Side-chain swaps in a nanobody against a PemK/MazF toxin

The target is a type II toxin-antitoxin system PemK/MazF family toxin from Enterobacterales.

Target sequence: MAINFNPLPAAGDIVWCHFPQHEELGQPGPKPRPGLILNAFPALQAVLIAYGTSQKTGPGQVYPGEFVIDEQLDTAGLCRPIKFDLNKIEKLPFTADWFQIAPGFEKKRPLPKMGVLPPAFVSVMRSAWQNRT

Starting nanobody, numbered sequentially rather than by an antibody scheme: EVQLVESGGRLVRTGGSLRLSCAASGLTDDSYLMSWFRQAPGKEREVVADILQGGGLTWHADFVKGRFTISRDNAKNTVYLQMNSLKPEDTAVYYCARRGVGRGSPVKHWGQGTQVTVSS

Every structure and outcome here comes from computer prediction, and none from a laboratory measurement.

The first mutant carries D30E in CDR1, where the binder's Asp30 rests against target Phe41. Under D30E, predicted binding is essentially unchanged, so the starting design remains the baseline. Glu30 only grazes target Phe41, Leu44 and Lys91, suggesting that a longer acid finds nothing useful to hold.

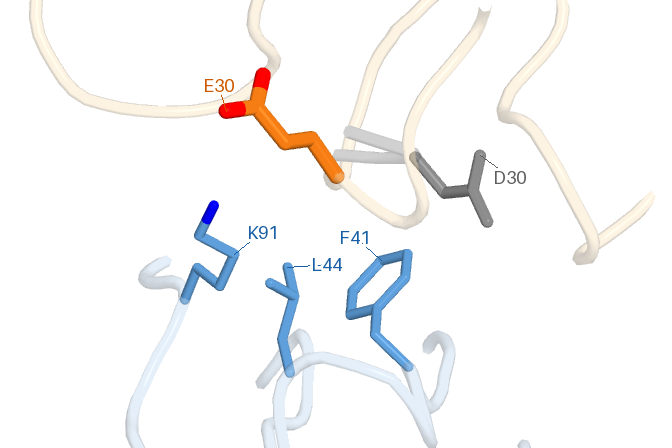
D30E, with the old side chain in gray, the new one in orange, and target Phe41, Leu44 and Lys91 in blue. Each close-up shows one of several predicted models, with close polar atoms joined by dashes; only those that persist from model to model count as bonds in the text.

L57V shortens a CDR2 leucine that lies against Trp129 in a target helix. If this swap is made, the nanobody is expected to bind far worse. No reliable pose emerges, so the new contacts are unknown, but this baseline may depend on leucine's reach toward the helix.

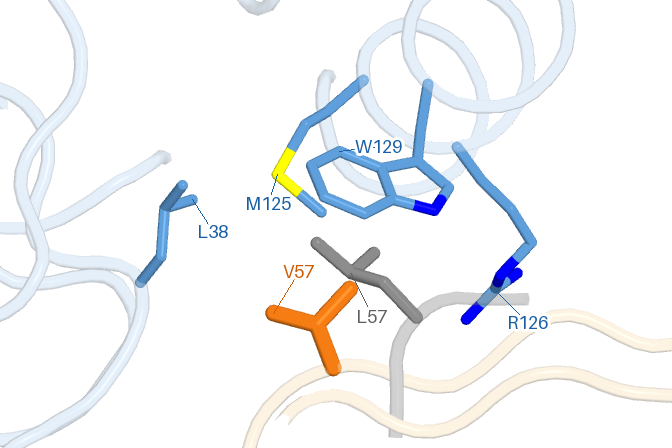
L57V beside target Leu38, Met125, Arg126 and Trp129.

G102K puts a lysine in CDR3, where Gly102 has no lasting contact with the target. This mutant is predicted to bind more avidly and becomes the baseline. Lys102 forms a salt bridge with Glu90 on a target strand, which apparently outweighs the loss of the bridge between binder Asp29 and target Lys91.

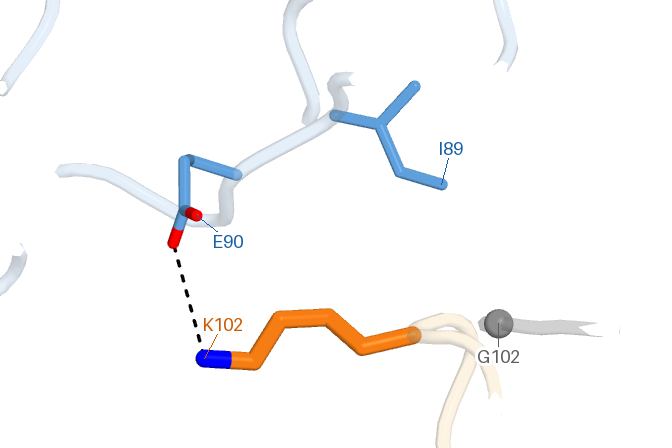
G102K beside target Ile89 and Glu90.

S31E+L57Y changes binder Ser31, which touches target Phe41, and Leu57, which now lies along target Met125, Arg126 and Trp129. The bottom line is much poorer predicted binding, and neither swap is kept. The complex cannot be modelled with confidence, and the new charge, the larger ring or both could be responsible.

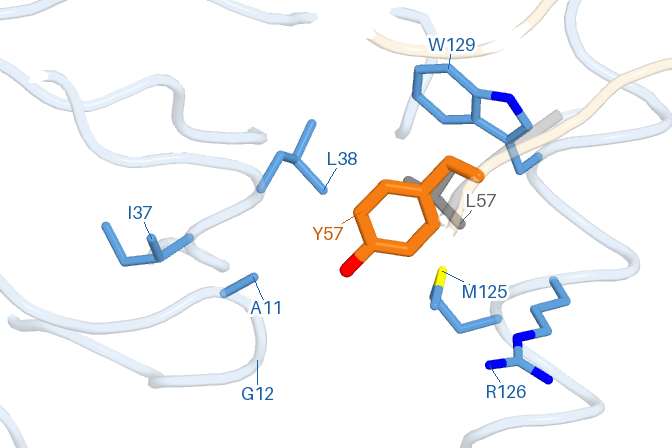
L57Y among target Ala11, Gly12, Ile37, Leu38, Met125, Arg126 and Trp129.

Q53Y replaces a CDR2 glutamine that has a backbone hydrogen bond with target Asn39. Under Q53Y, modelled binding stays about the same, and the baseline stands. Tyr53 keeps the bond, plausibly because it does not depend on the side chain. Binder Arg103 also stops crowding the like charge of target Arg132, to no evident benefit.

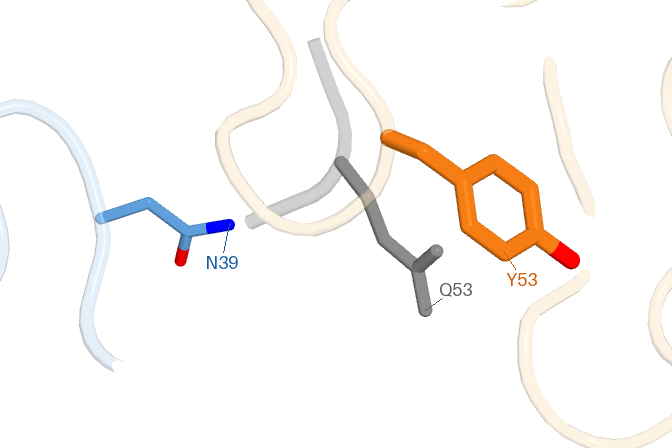
Q53Y beside target Asn39.

Q53D puts a short acid in place of the same glutamine, next to target Asn39. With this swap, the nanobody is expected to bind about equally well, so Gln53 stays. The backbone bond again survives, and a lost contact between binder Val101 and target Leu48 has little apparent cost.

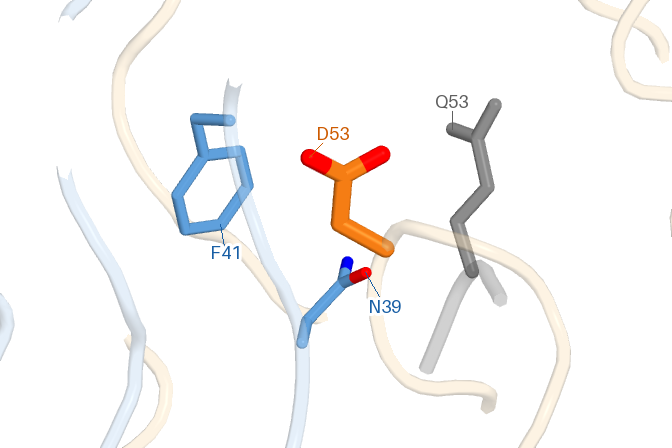
Q53D beside target Asn39 and Phe41.

G55E adds an acid in CDR2, where Gly55 only brushes target Leu38. The mutant is predicted to bind about as well as the baseline and is not carried forward. Glu55 gains a backbone hydrogen bond with target Arg126, which may do little more than replace bonds to water.

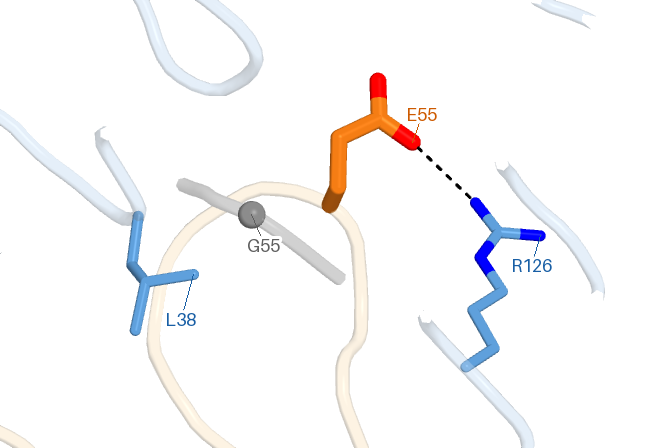
G55E beside target Leu38 and Arg126.

L57W places a tryptophan where the binder's leucine meets target Met125, Arg126 and Trp129. The computed verdict is far poorer binding, so Leu57 stays. There is no dependable pose to inspect, though the broad indole ring may be too bulky to sit against this helix.

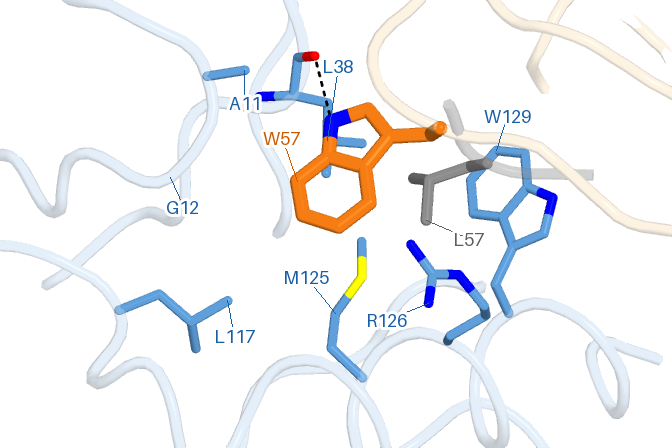
L57W among target Ala11, Gly12, Leu38, Leu117, Met125, Arg126 and Trp129.

G56F introduces an aromatic ring at the neighbouring CDR2 glycine, which makes no consistent target contact. Under G56F, predicted binding is far better, and the mutant becomes the baseline, with Lys102 retained. Phe56 settles against target Ala11, Gly12, Leu38 and Met125, while binder Gln53 gains contact with target Phe41. The likely reason is that the ring buries a nonpolar patch that glycine leaves uncovered.

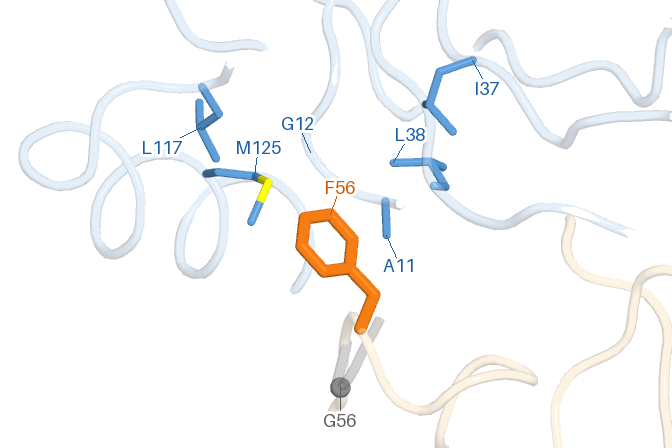
G56F among target Ala11, Gly12, Ile37, Leu38, Leu117 and Met125.

L57V is now made alongside Phe56, shortening the leucine that touches target Met125, Arg126 and Trp129. If the swap is made here, the nanobody is expected to bind about equally well, and the baseline keeps leucine. Val57 loses Arg126 but still reaches Met125 and Trp129. The same swap is very costly in the starting design, so the anchoring added by Phe56, Lys102 or both probably makes this position more forgiving.

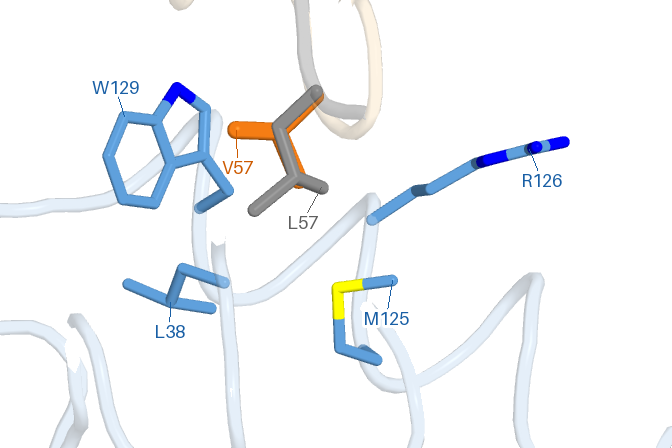
L57V beside target Leu38, Met125, Arg126 and Trp129.

S31I enlarges the CDR1 serine, which in this baseline sits against target Leu48. The mutant is predicted to bind less avidly and is set aside. Ile31 touches target Leu48, Glu90 and Lys91. Elsewhere, binder Asp29 gains a backbone hydrogen bond with Lys91, and binder Leu33 and Leu57 reach target Trp129 and Leu38, respectively. However, binder Asp30 loses a salt bridge with Lys91, and Leu57 leaves target Arg126. Those losses, or a greasy side chain beside charged groups, may outweigh the added contacts.

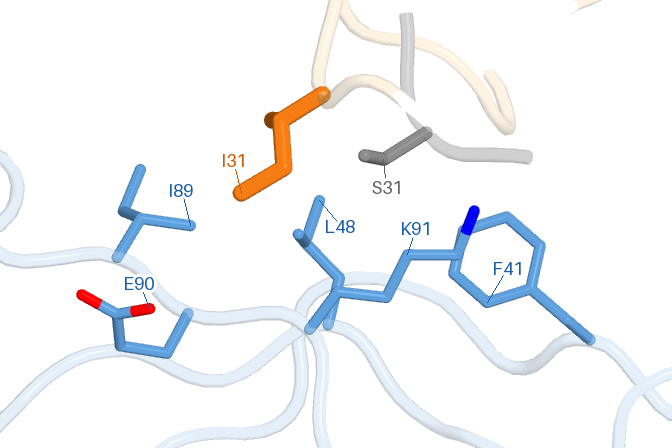
S31I among target Phe41, Leu48, Ile89, Glu90 and Lys91.

S31P+G54N changes that serine, next to target Leu48, together with CDR2 Gly54, which scarcely reaches target Asn39. The bottom line is improved predicted binding, and both swaps join the baseline. Pro31 nestles against target Phe41, Leu48 and Lys91. Asn54 lies against Asn39 and hydrogen bonds both to it and to the backbone of target Leu38. In exchange, binder Leu52 leaves Leu48, and binder Gln53 loses its backbone bond with Asn39. Proline may steady its loop while asparagine satisfies polar groups on the strand, but neither is tested alone, so the credit cannot be divided.

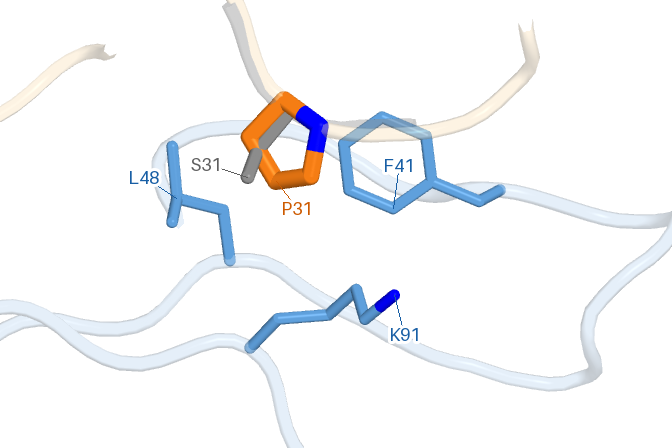
S31P beside target Phe41, Leu48 and Lys91.

N54Q adds a methylene group to the binder asparagine that bonds with target Leu38 and Asn39. Under N54Q, modelled binding is far worse, so Asn54 stays. Gln54 still touches Asn39 but makes neither hydrogen bond. Binder Leu52 and Phe56 both lose Leu38, and Phe56 also loses target Gly12. The longer amide seems to overshoot its partners and unsettle the surrounding loop.

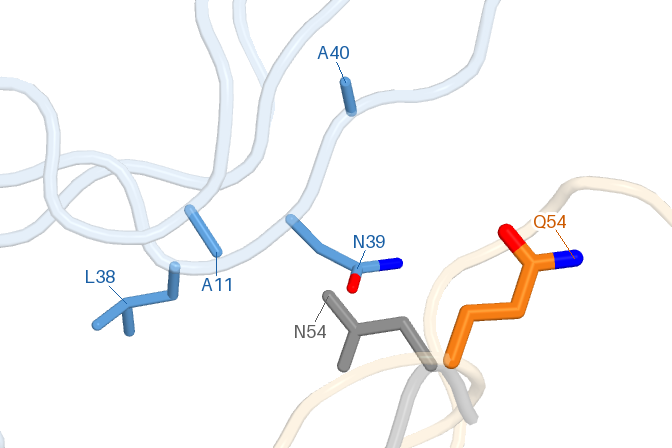
N54Q among target Ala11, Leu38, Asn39 and Ala40.

F56G+V101I removes the ring lying on target Ala11, Gly12, Leu38 and Met125. It also enlarges CDR3 Val101, which touches target Leu48 and Ile89 and has a backbone hydrogen bond with Arg132. If both swaps are made, the nanobody is expected to bind far worse, and the baseline stands. Gly56 merely skims target Arg126, while Ile101 keeps Leu48 and the bond but loses Ile89. Binder Leu52 and Leu57 also lose Leu38 and Met125, respectively. The earlier G56F result points to the missing ring, though V101I may contribute.

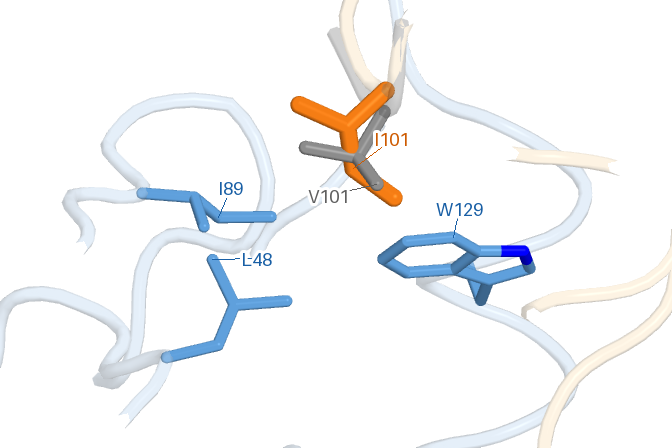
V101I beside target Leu48, Ile89 and Trp129.

Q53F replaces binder Gln53, which now leans on target Phe41. This mutant is predicted to bind less avidly than the baseline and is dropped. Phe53 finds no stable contact with the target. Tyrosine and aspartate are tolerated when the contact is a backbone bond, so the side chain probably matters more once it rests on Phe41.

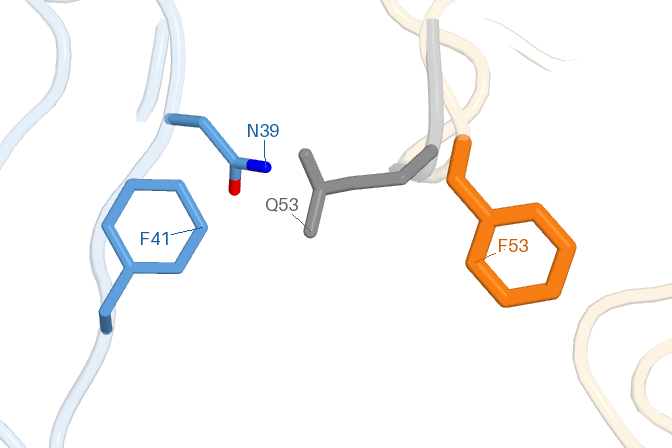
Q53F beside target Asn39 and Phe41.

L52W enlarges a CDR2 leucine that touches target Leu38. The computed verdict is much poorer binding, so Leu52 stays. Trp52 spreads over target Leu38, Leu48, Ile89 and Trp129, and binder Arg103 gains a hydrogen bond to the backbone of target Thr133. Yet binder Phe56 loses target Gly12, and binder Val101 loses both Ile89 and its backbone bond with target Arg132. The indole appears to win its contacts by displacing well-seated neighbours.

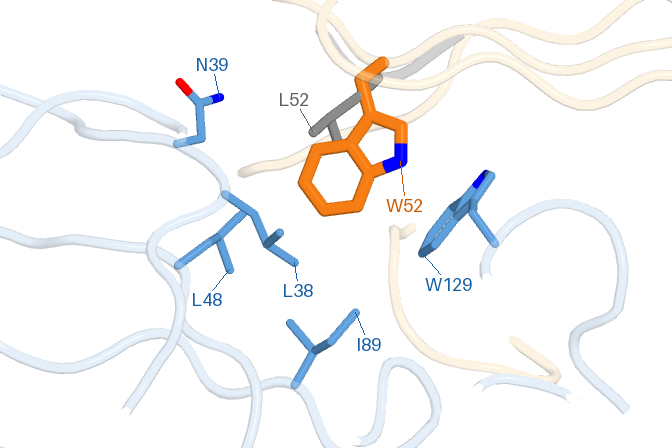
L52W among target Leu38, Asn39, Leu48, Ile89 and Trp129.

The best design overall is S31P+G54N+G56F+G102K. Its interface is modelled with confidence, and it is predicted to bind far better than the start.

Final sequence: EVQLVESGGRLVRTGGSLRLSCAASGLTDDPYLMSWFRQAPGKEREVVADILQNGFLTWHADFVKGRFTISRDNAKNTVYLQMNSLKPEDTAVYYCARRGVKRGSPVKHWGQGTQVTVSS

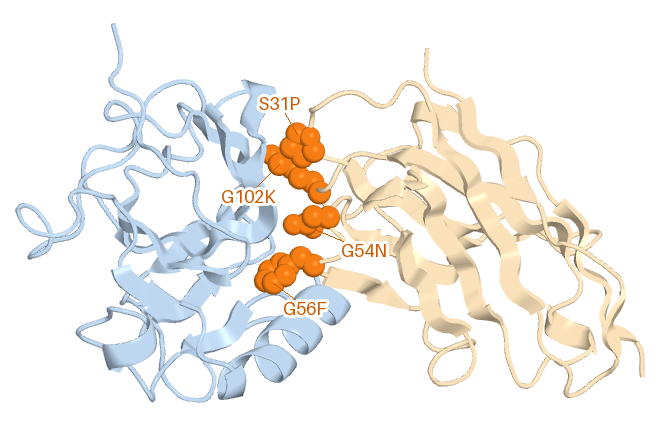
The final complex, with the target in pale blue, the binder in pale orange, and side chains that differ from the start as orange spheres.

Against this target, the predictions favor a closely fitted CDR2. Phe56 covers the nonpolar patch around target Leu38 and Met125, and the short amide of Asn54 bonds to the strand at Leu38 and Asn39. Medium-sized aliphatic side chains suit binder positions 52 and 57, facing target Leu38 and the Trp129 helix, while Gln53 is preferred to phenylalanine beside target Phe41.

In the other loops, the predictions favor a positive charge at binder position 102 opposite target Glu90, with Val101 left on target Leu48 and Ile89. Pro31 fits near target Phe41, at least in company with Asn54. Binder Trp59 and His60 hydrogen bond with target Gln130 in both the starting and final models, though no mutant tests them. The swaps to avoid are bulky aromatics at 52 or 57, a longer amide at 54, isoleucine at 31, loss of the ring at 56, and a shorter side chain at 57 without the added anchors.